Researcher: A tyrosine on one helix of our target, a bacterial globin, sits amid a cluster of side chains from the starting design, a helical minibinder of 94 residues.

The target sequence is MTEHPLSPTDVFERIGHEGFERLVHAFYQRVATDDILRPMYPSGDLAPAERRLRLFLEQYFGGPTTYSQQRGHPRLRARHLRFPIDQAARDRWVSLMLAALEEAELPDDVAAIMRQYFEQAATFLINRSPFMGGMFSTQPPQTQDET

The starting binder is QSLFEELKEIARSRNPDAFREFLWRIIERIEEREGEDEEEAEEVEDAIDLIFQLFLLIYYGEEEHARRIFNAYSERIRRRMREIVRRFERELEQ

Backbone model:
Amino acid sequence: MTEHPLSPTDVFERIGHEGFERLVHAFYQRVATDDILRPMYPSGDLAPAERRLRLFLEQYFGGPTTYSQQRGHPRLRARHLRFPIDQAARDRWVSLMLAALEEAELPDDVAAIMRQYFEQAATFLINRSPFMGGMFSTQPPQTQDET
Amino acid sequence: QSLFEELKEIARSRNPDAFREFLWRIIERIEEREGEDEEEAEEVEDAIDLIFQLFLLIYYGEEEHARRIFNAYSERIRRRMREIVRRFERELEQ
């Protein structure tokens, strides 16, 4: 009998709150000085965006449903700039997230699942406005044949 | 048929591009009405975020977790989701 392959909903059990906290913090530390992504966050304080993304990812990856229970703080979403995410922003987002994954030192199988998810999420967000409202959702990979 | 089962049927159709473009048009229409019904607009955006999470989880066979997430949202957001899904299904019939 073969073991189950690792699924997205196994990740939270593997790395816990602390793993997501490390990952998302490392990501936003990079965003804070990034010339493409930083302007997409109008607030001078990135901590609310950091918390919201962490809760969203924890929920997606099999953790508590805190994000759904608190369901988008209206003010935090209203603070994000509304503009289309172009290919440059997508590439930068993925680049910074991949660097954060390396810094977080997560298990290789977890990192592989999360890398695939982040690439899919970033691709899906191309041609959307507003930029996530501080959170994002995912869908199966979207074709980018129009761009 | 329950809303969650309708979402599963849409995800199983493997036509996420059509549903994604439909959701995008909803967002654009909300932005064109800026300053009006701001609370409704935020509910729709929350509903859309939820739909996208559920879609991917259902696509990967994580139905139990998708149902947990779906049931954690408020009834207001789930009602908004239902409205969006029904609108999409009507457009498919056209």
């Amino acid at each position: 009998m073969t073991e189950h392959p690792l699924s997205p909903t196994d990740v939270f059990e593997r790395i816990g709150h602390e793993g997501f906290e490390r990952l998302v913090h490392a990501f936003y530390q990079r965003v804070a000085t990034d010339d493409i992504l930083r302007p997409m966050y109008p607030s001078g304080d990135l901590a609310p965006a950091e918390r919201r993304l962490r809760l969203f990812l924890e929920q997606y990856f099999g953790g508590p449903t805190t994000y759904s229970q608190q369901r988008g703080h209206p003010r935090l979403r209203a603070r994000h700039l509304r503009f289309p995410i172009d290919q440059a922003a997508r590439d930068r987002w993925v680049s910074l997230m991949l660097a954060a994954l390396e810094e977080a030192e997560l298990p290789d199988d977890v990192a592989a699942i999360m890398r695939q998810y982040f690439e899919q999420a970033a691709t899906f967000l191309i041609n959307r406005s507003p930029f996530m409202g501080g959170m994002f959702s995912t869908q199966p990979p979207q074709t980018q044949d129009e761009t | 048929q329950s809303l969650f089962e309708e979402l599963k049927e849409i995800a199983r159709s493997r036509n996420p591009d059509a549903f994604r473009e439909f959701l995008w048009r909803i967002i654009e229409r909300i932005e064109e009405r800026e300053g009006e019904d701001e609370e409704e607009a935020e509910e729709v955006e929350d509903a859309i975020d939820l739909i996208f999470q559920l879609f991917l989880l259902i696509y990967y066979g994580e139905e139990e977790h998708a149902r947990r997430i779906f049931n954690a949202y408020s009834e207001r957001i789930r009602r908004r989701m239902r409205e969006i899904v029904r609108r999409f299904e009507r457009e498919l019939e056209q």

What surrounds that tyrosine?

Modeller: It is the target's Tyr60, met by Gln53, Leu56 and Leu57 from the binder's third helix. To one side, binder Glu62 and His65 reach target Thr9; to the other, acidic binder residues pair with target arginines. All structures and binding effects here are computed, not measured. Each round edits the best binder so far, the parent sequence.

Researcher: Is the L57I, A72G variant predicted to improve on the starting design?

Modeller: No, it is a large step backward. In the parent sequence, Leu57 rests against target Tyr60 and Ala72 against target Thr65, but the variant has no reliable placement. Isoleucine branches near the backbone and glycine loosens helices, so either could be responsible.

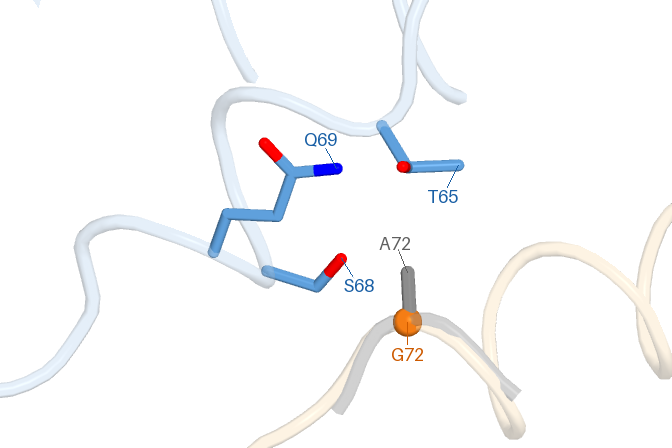
A72G near target Thr65, Ser68 and Gln69, with the old side chain gray, the new one orange and target residues blue. Only one of the repeated predictions is pictured each time, with dashes for its possible hydrogen bonds; a bond that most other predictions lack is treated as absent in the text.

Researcher: Is predicted binding lower or higher after F52V with R82E?

Modeller: Neither; essentially the same. Binder Phe52 lies against target Phe124, and valine keeps that contact while adding Leu125 as the binder shifts. A ring seems unnecessary here. Binder position 82 has no lasting contact with either charge.

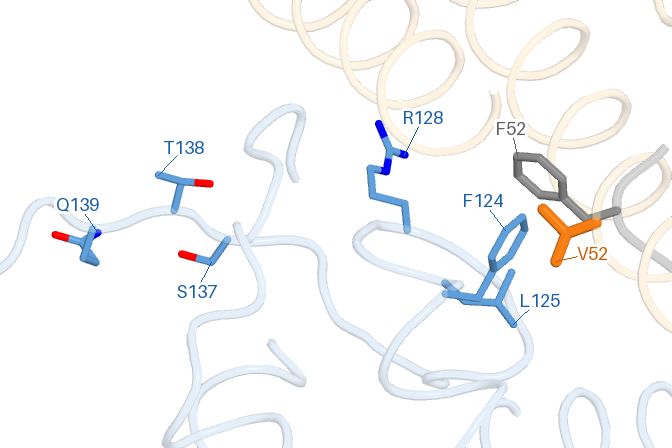
F52V beside target Phe124, Leu125 and Arg128.

Researcher: If I introduce F52Y and H65N, does predicted binding go down?

Modeller: Yes, it drops. Binder Tyr52 leaves target Phe124 and only grazes Phe131. Binder Asn65 keeps target Thr9, but loses histidine's contact with Gly62 and moves its backbone hydrogen bond from Gln59 to Tyr60. The cost could come from the added hydroxyl, the missing histidine ring, or both.

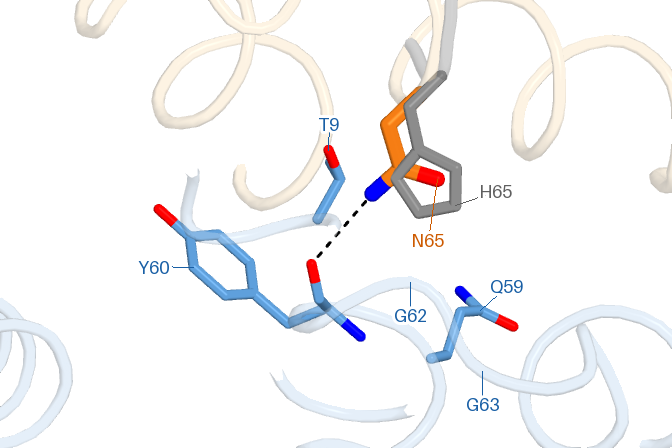
H65N among target Thr9, Gln59, Tyr60 and Gly62.

Researcher: Predict the effect of D46S and E62K on complex formation.

Modeller: It is predicted to be disfavoured. Binder Ser46 cannot keep aspartate's salt bridge to target Arg71, though binder Asp49 takes it up. Binder Lys62 still hydrogen-bonds to target Ser7, but no longer to Thr9, whose hydroxyl may prefer a carboxylate. Binder Gln53 also loses its hold on target Tyr60 and the Phe56 backbone, so the changes spread beyond either edit.

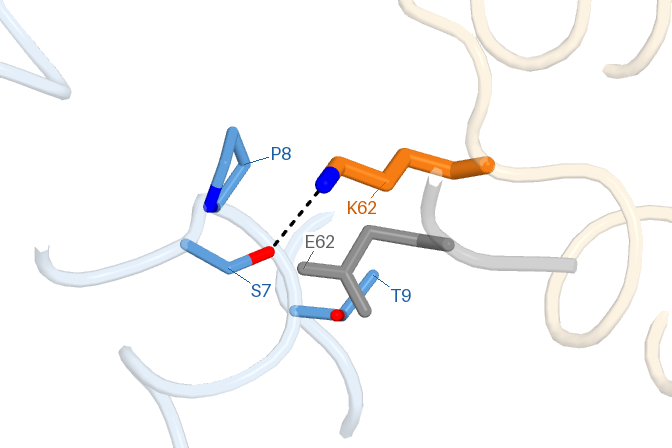
E62K next to target Ser7, Pro8 and Thr9.

Researcher: Do E42R and E62A strengthen or weaken the modelled complex?

Modeller: They weaken it. Binder position 42 goes from brushing target Pro74 to pressing a positive charge against Arg75. Binder Ala62 cannot make glutamate's hydrogen bonds to target Ser7 and Thr9. Repulsion and lost bonds are both plausible causes.

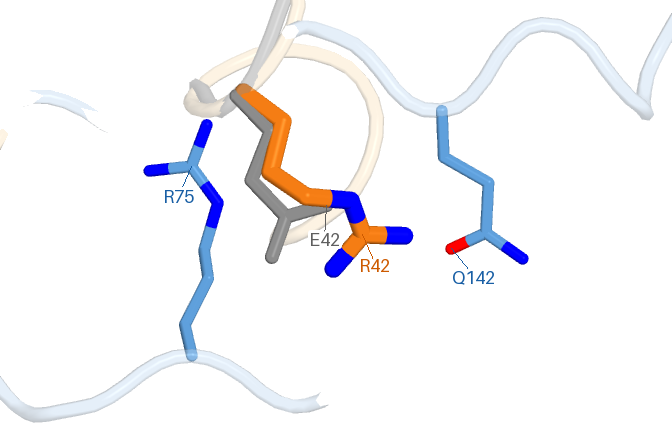
E42R near target Arg75 and Gln142, with the old binder laid onto the new pose.

Researcher: Does the E31R, I48V variant show enhanced predicted affinity?

Modeller: No, comparable. Binder Glu31 only skims target Arg82, and arginine brings a like charge close to it without evident cost, perhaps because flexible side chains at the rim stay solvated. Binder position 48 is off the interface before and after.

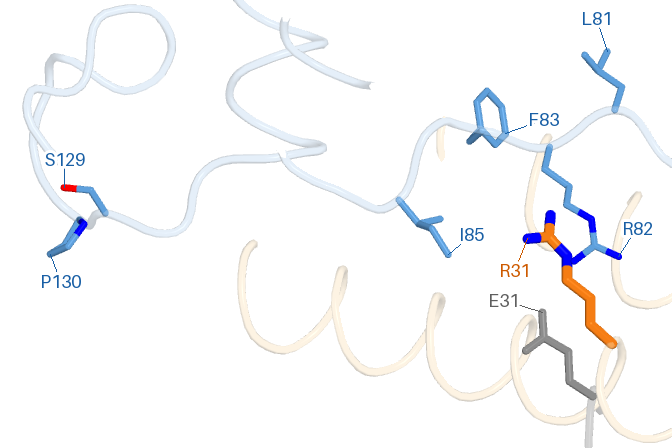
E31R near target Leu81, Arg82 and Phe83.

Researcher: Is Y73V predicted to be an improvement on the parent sequence?

Modeller: Yes, a large one, and it is carried forward. Binder Tyr73, in a loop, leans on target Ser68, which valine hardly reaches. The binder settles differently, bringing its Leu50 against target Tyr67 and Ser68 and its Leu56 against Phe124. The bulky ring may have kept the third helix from seating well.

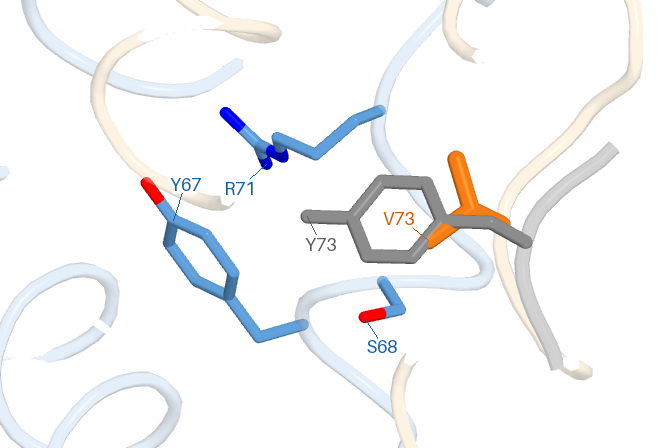
Y73V beside target Tyr67, Ser68 and Arg71.

Researcher: After E31I and H65L, is computed binding lower or higher?

Modeller: Much lower. Binder position 31 gives up its contact with target Arg82. Binder Leu65 still touches target Thr9 and Gly62, but cannot make histidine's hydrogen bonds to the Gln59 and Gly62 backbone. Binder Glu62 loses its bond to Thr9 too. I suspect the histidine, since both its replacements appear in poorer designs, but neither comes alone.

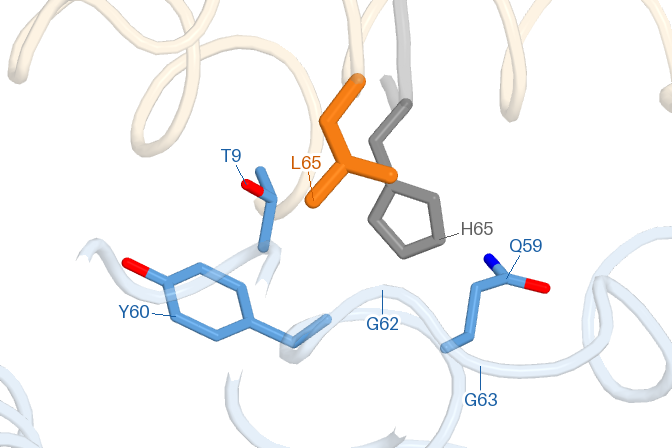
H65L among target Thr9, Gln59 and Gly62.

Researcher: With E38M and I77L in place, does predicted binding fall?

Modeller: No, it holds steady. Binder position 38 loses a glancing contact with target Arg77, while binder position 77 gains one with Arg71. Binder Asp49 lets go of target Arg52 and Tyr67, which suggests those polar links are dispensable.

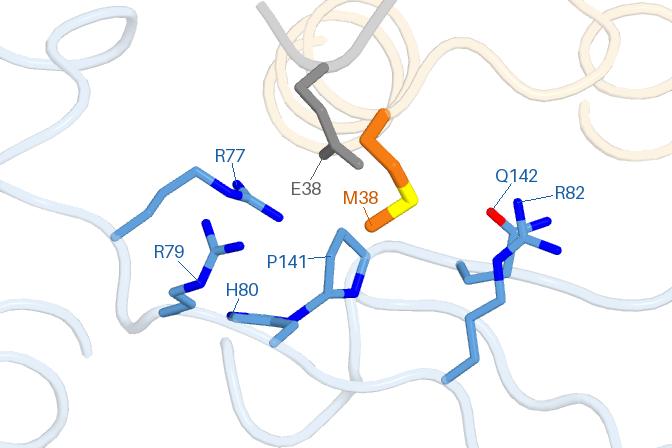
E38M near target Arg77, Arg79 and His80.

Researcher: What should Q53L with I69N do to complex formation?

Modeller: It is predicted to be strongly disfavoured, with no dependable docking. In the parent sequence, Gln53 nestles against target Phe56 and Tyr60, hydrogen-bonding to the Phe56 backbone and to Gln59, while binder Ile69 rests on Gln59. Leucine removes those bonding groups and asparagine removes nonpolar surface; either loss might unseat the binder.

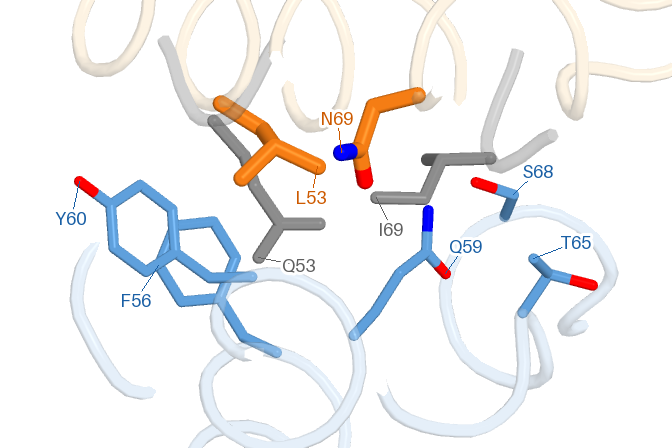
Q53L and I69N around target Phe56, Gln59 and Tyr60.

Researcher: Does Q53E alone strengthen or weaken the predicted complex?

Modeller: It weakens it. Binder Glu53 stays against target Phe56 and Tyr60 and still bonds to Gln59, but its backbone partner changes from Phe56 to Tyr60. Glutamine can donate a hydrogen bond to a carbonyl, whereas charged glutamate only accepts and is costly to bury. That suggests the amide matters, consistent with the leucine result.

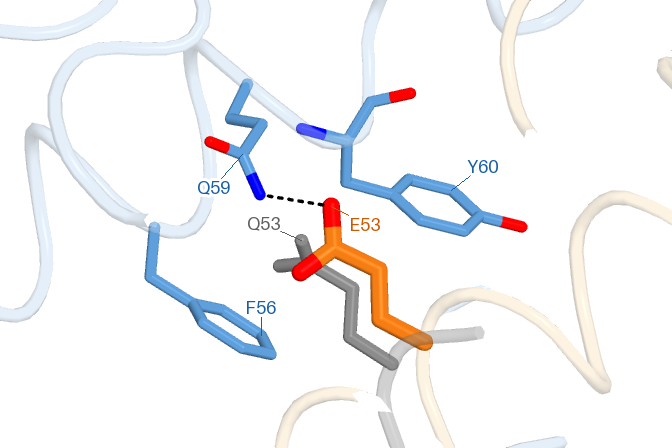
Q53E against target Phe56, Gln59 and Tyr60.

Researcher: Is affinity expected to be enhanced in the I30D variant?

Modeller: No, it is comparable. Binder Ile30 just brushes target Arg82, and aspartate finds no regular partner. An extra acid apparently gains nothing merely by being near an arginine-rich loop.

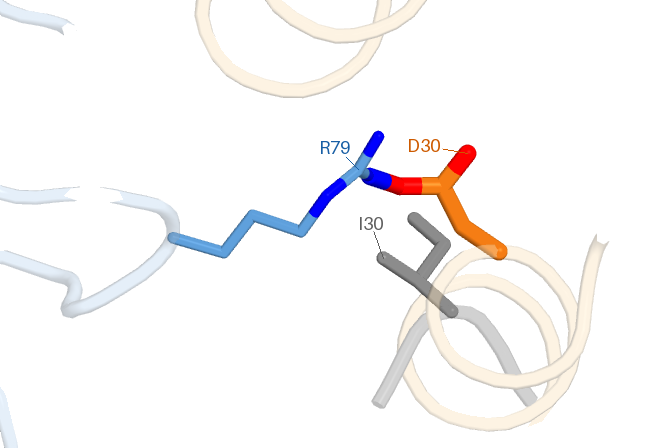
I30D with target Arg79.

Researcher: Would E34I with E42L be a predicted improvement?

Modeller: No, roughly equal. Binder position 34, previously free, now lies against target Arg77. Binder position 42 goes from grazing target Arg75 and Leu76 to grazing only Leu76. Nonpolar contact along this exposed edge seems to be worth little.

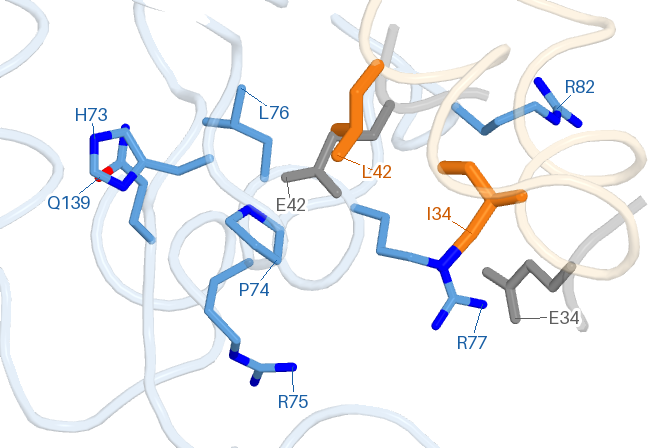
E42L and E34I near target Arg75, Leu76 and Arg77.

Researcher: Is modelled binding lower or higher following I27K and S74P?

Modeller: Higher, and both edits join Y73V in the parent sequence. Binder position 27 makes no persistent contact either way. Binder Ser74 skims target Ser68, and proline extends that light touch to Gln69 and Arg71. Binder Leu56 gains target Tyr117, while binder Asp49 releases Arg52 and Tyr67. Proline may stiffen the loop and lysine may suit the binder's surface, but the contacts cannot assign the credit.

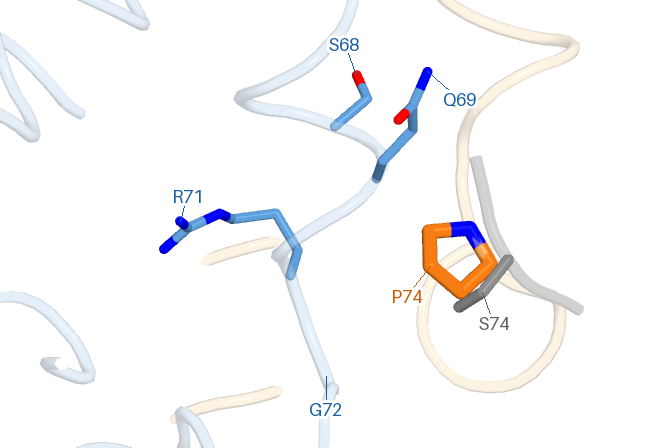
S74P beside target Ser68, Gln69 and Arg71.

Researcher: If I introduce E45D and L57F, is binding expected to go down?

Modeller: Yes, it drops sharply. Binder Asp45, shorter than glutamate, loses the salt bridge to target Arg82. Binder Phe57 still meets target Tyr60, but the binder's Gln53, Leu56 and Glu62 lose their links to the target's Phe56 backbone, Tyr117 and Thr9, respectively. Short reach, crowding or both could explain it.

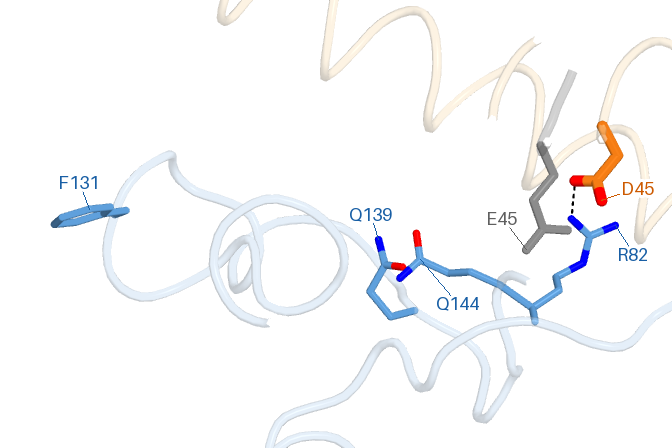
E45D with target Arg82 and Phe131.

Researcher: How is L56F predicted to affect complex formation?

Modeller: It is predicted to leave it essentially unaffected. Binder Leu56 touches target Tyr60 and Tyr117, and phenylalanine keeps them while reaching Gln120 and Phe124. This aromatic patch evidently has room for a ring, but broader contact brings no computed gain.

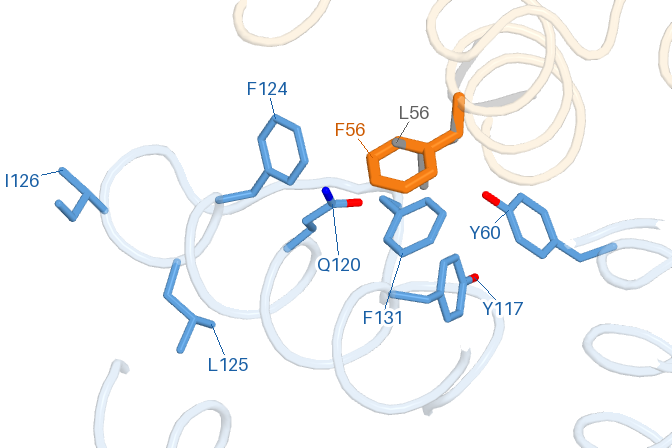
L56F among target Tyr60, Tyr117, Gln120 and Phe124.

Researcher: And does E31A together with L56F strengthen or weaken the modelled complex?

Modeller: It does neither. Binder Ala31 drops glutamate's faint contacts with target Phe83, Pro84 and Ile85. The binder's new ring covers the same patch plus target Ala121, while the binder's own Tyr60 stops leaning on target Gln120. With alanine and arginine both tolerated at 31, the earlier fall with E31I and H65L points more towards the histidine.

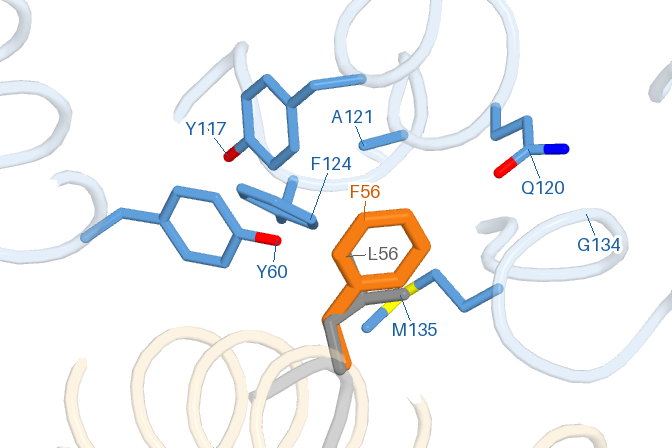
L56F among target Tyr117, Gln120, Ala121 and Phe124.

Researcher: Does the E38L, L57Y variant have enhanced predicted affinity?

Modeller: No, it is greatly diminished. Binder position 38 only trades a faint contact with target Arg79 for others with Arg77 and His80. Binder Tyr57 keeps leucine's contact with target Tyr60 and adds a hydrogen bond to its backbone. Yet the binder's Gln53, Leu56 and Glu62 lose the same links as with Phe57. That recurrence suggests a ring here displaces its neighbours, although position 57 is never edited alone.

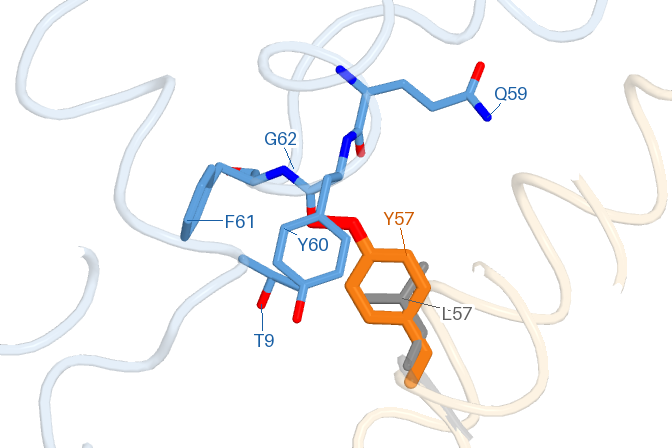
L57Y beside target Gln59, Tyr60 and Phe61.

Researcher: Which design is best overall?

Modeller: The one carrying I27K, Y73V and S74P, with a confidently modelled interface and far better predicted binding than the start.

Its sequence is QSLFEELKEIARSRNPDAFREFLWRIKERIEEREGEDEEEAEEVEDAIDLIFQLFLLIYYGEEEHARRIFNAVPERIRRRMREIVRRFERELEQ

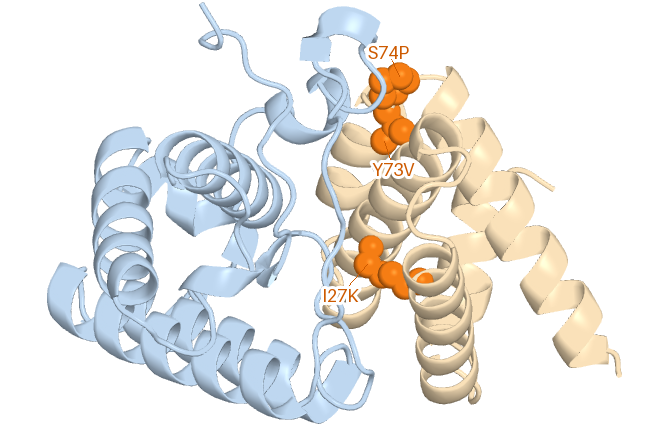
The final complex, with the target pale blue, the binder pale orange and side chains that differ from the start as orange spheres.

Researcher: What does this target want from a binder?

Modeller: Around target Tyr60, the predictions favour glutamine at binder position 53 to bond with the Phe56 backbone and Gln59, leucine at 57, and leucine or phenylalanine at 56. Near target Thr9, they favour binder Glu62 and His65, which make hydrogen bonds as well as close contact. The best design also keeps binder Ile69 and Ala72 against target Gln59 and Thr65, and pairs binder Glu45 and Asp46 with target Arg82 and Arg52. Most of these preferences rest on paired edits, so they are tentative.

The clearest gain comes from valine in place of tyrosine at binder position 73, apparently letting binder Leu50 reach target Tyr67. Proline at 74 and lysine at 27 help as a pair. The predictions argue against an acid at 53 and, less directly, against rings or branching near the backbone at 57, or stripping the hydrogen-bonding groups from 62 and 65. Extra charge or nonpolar surface at the rim offers no predicted gain; what appears to count is a well-seated third helix with its central hydrogen bonds intact.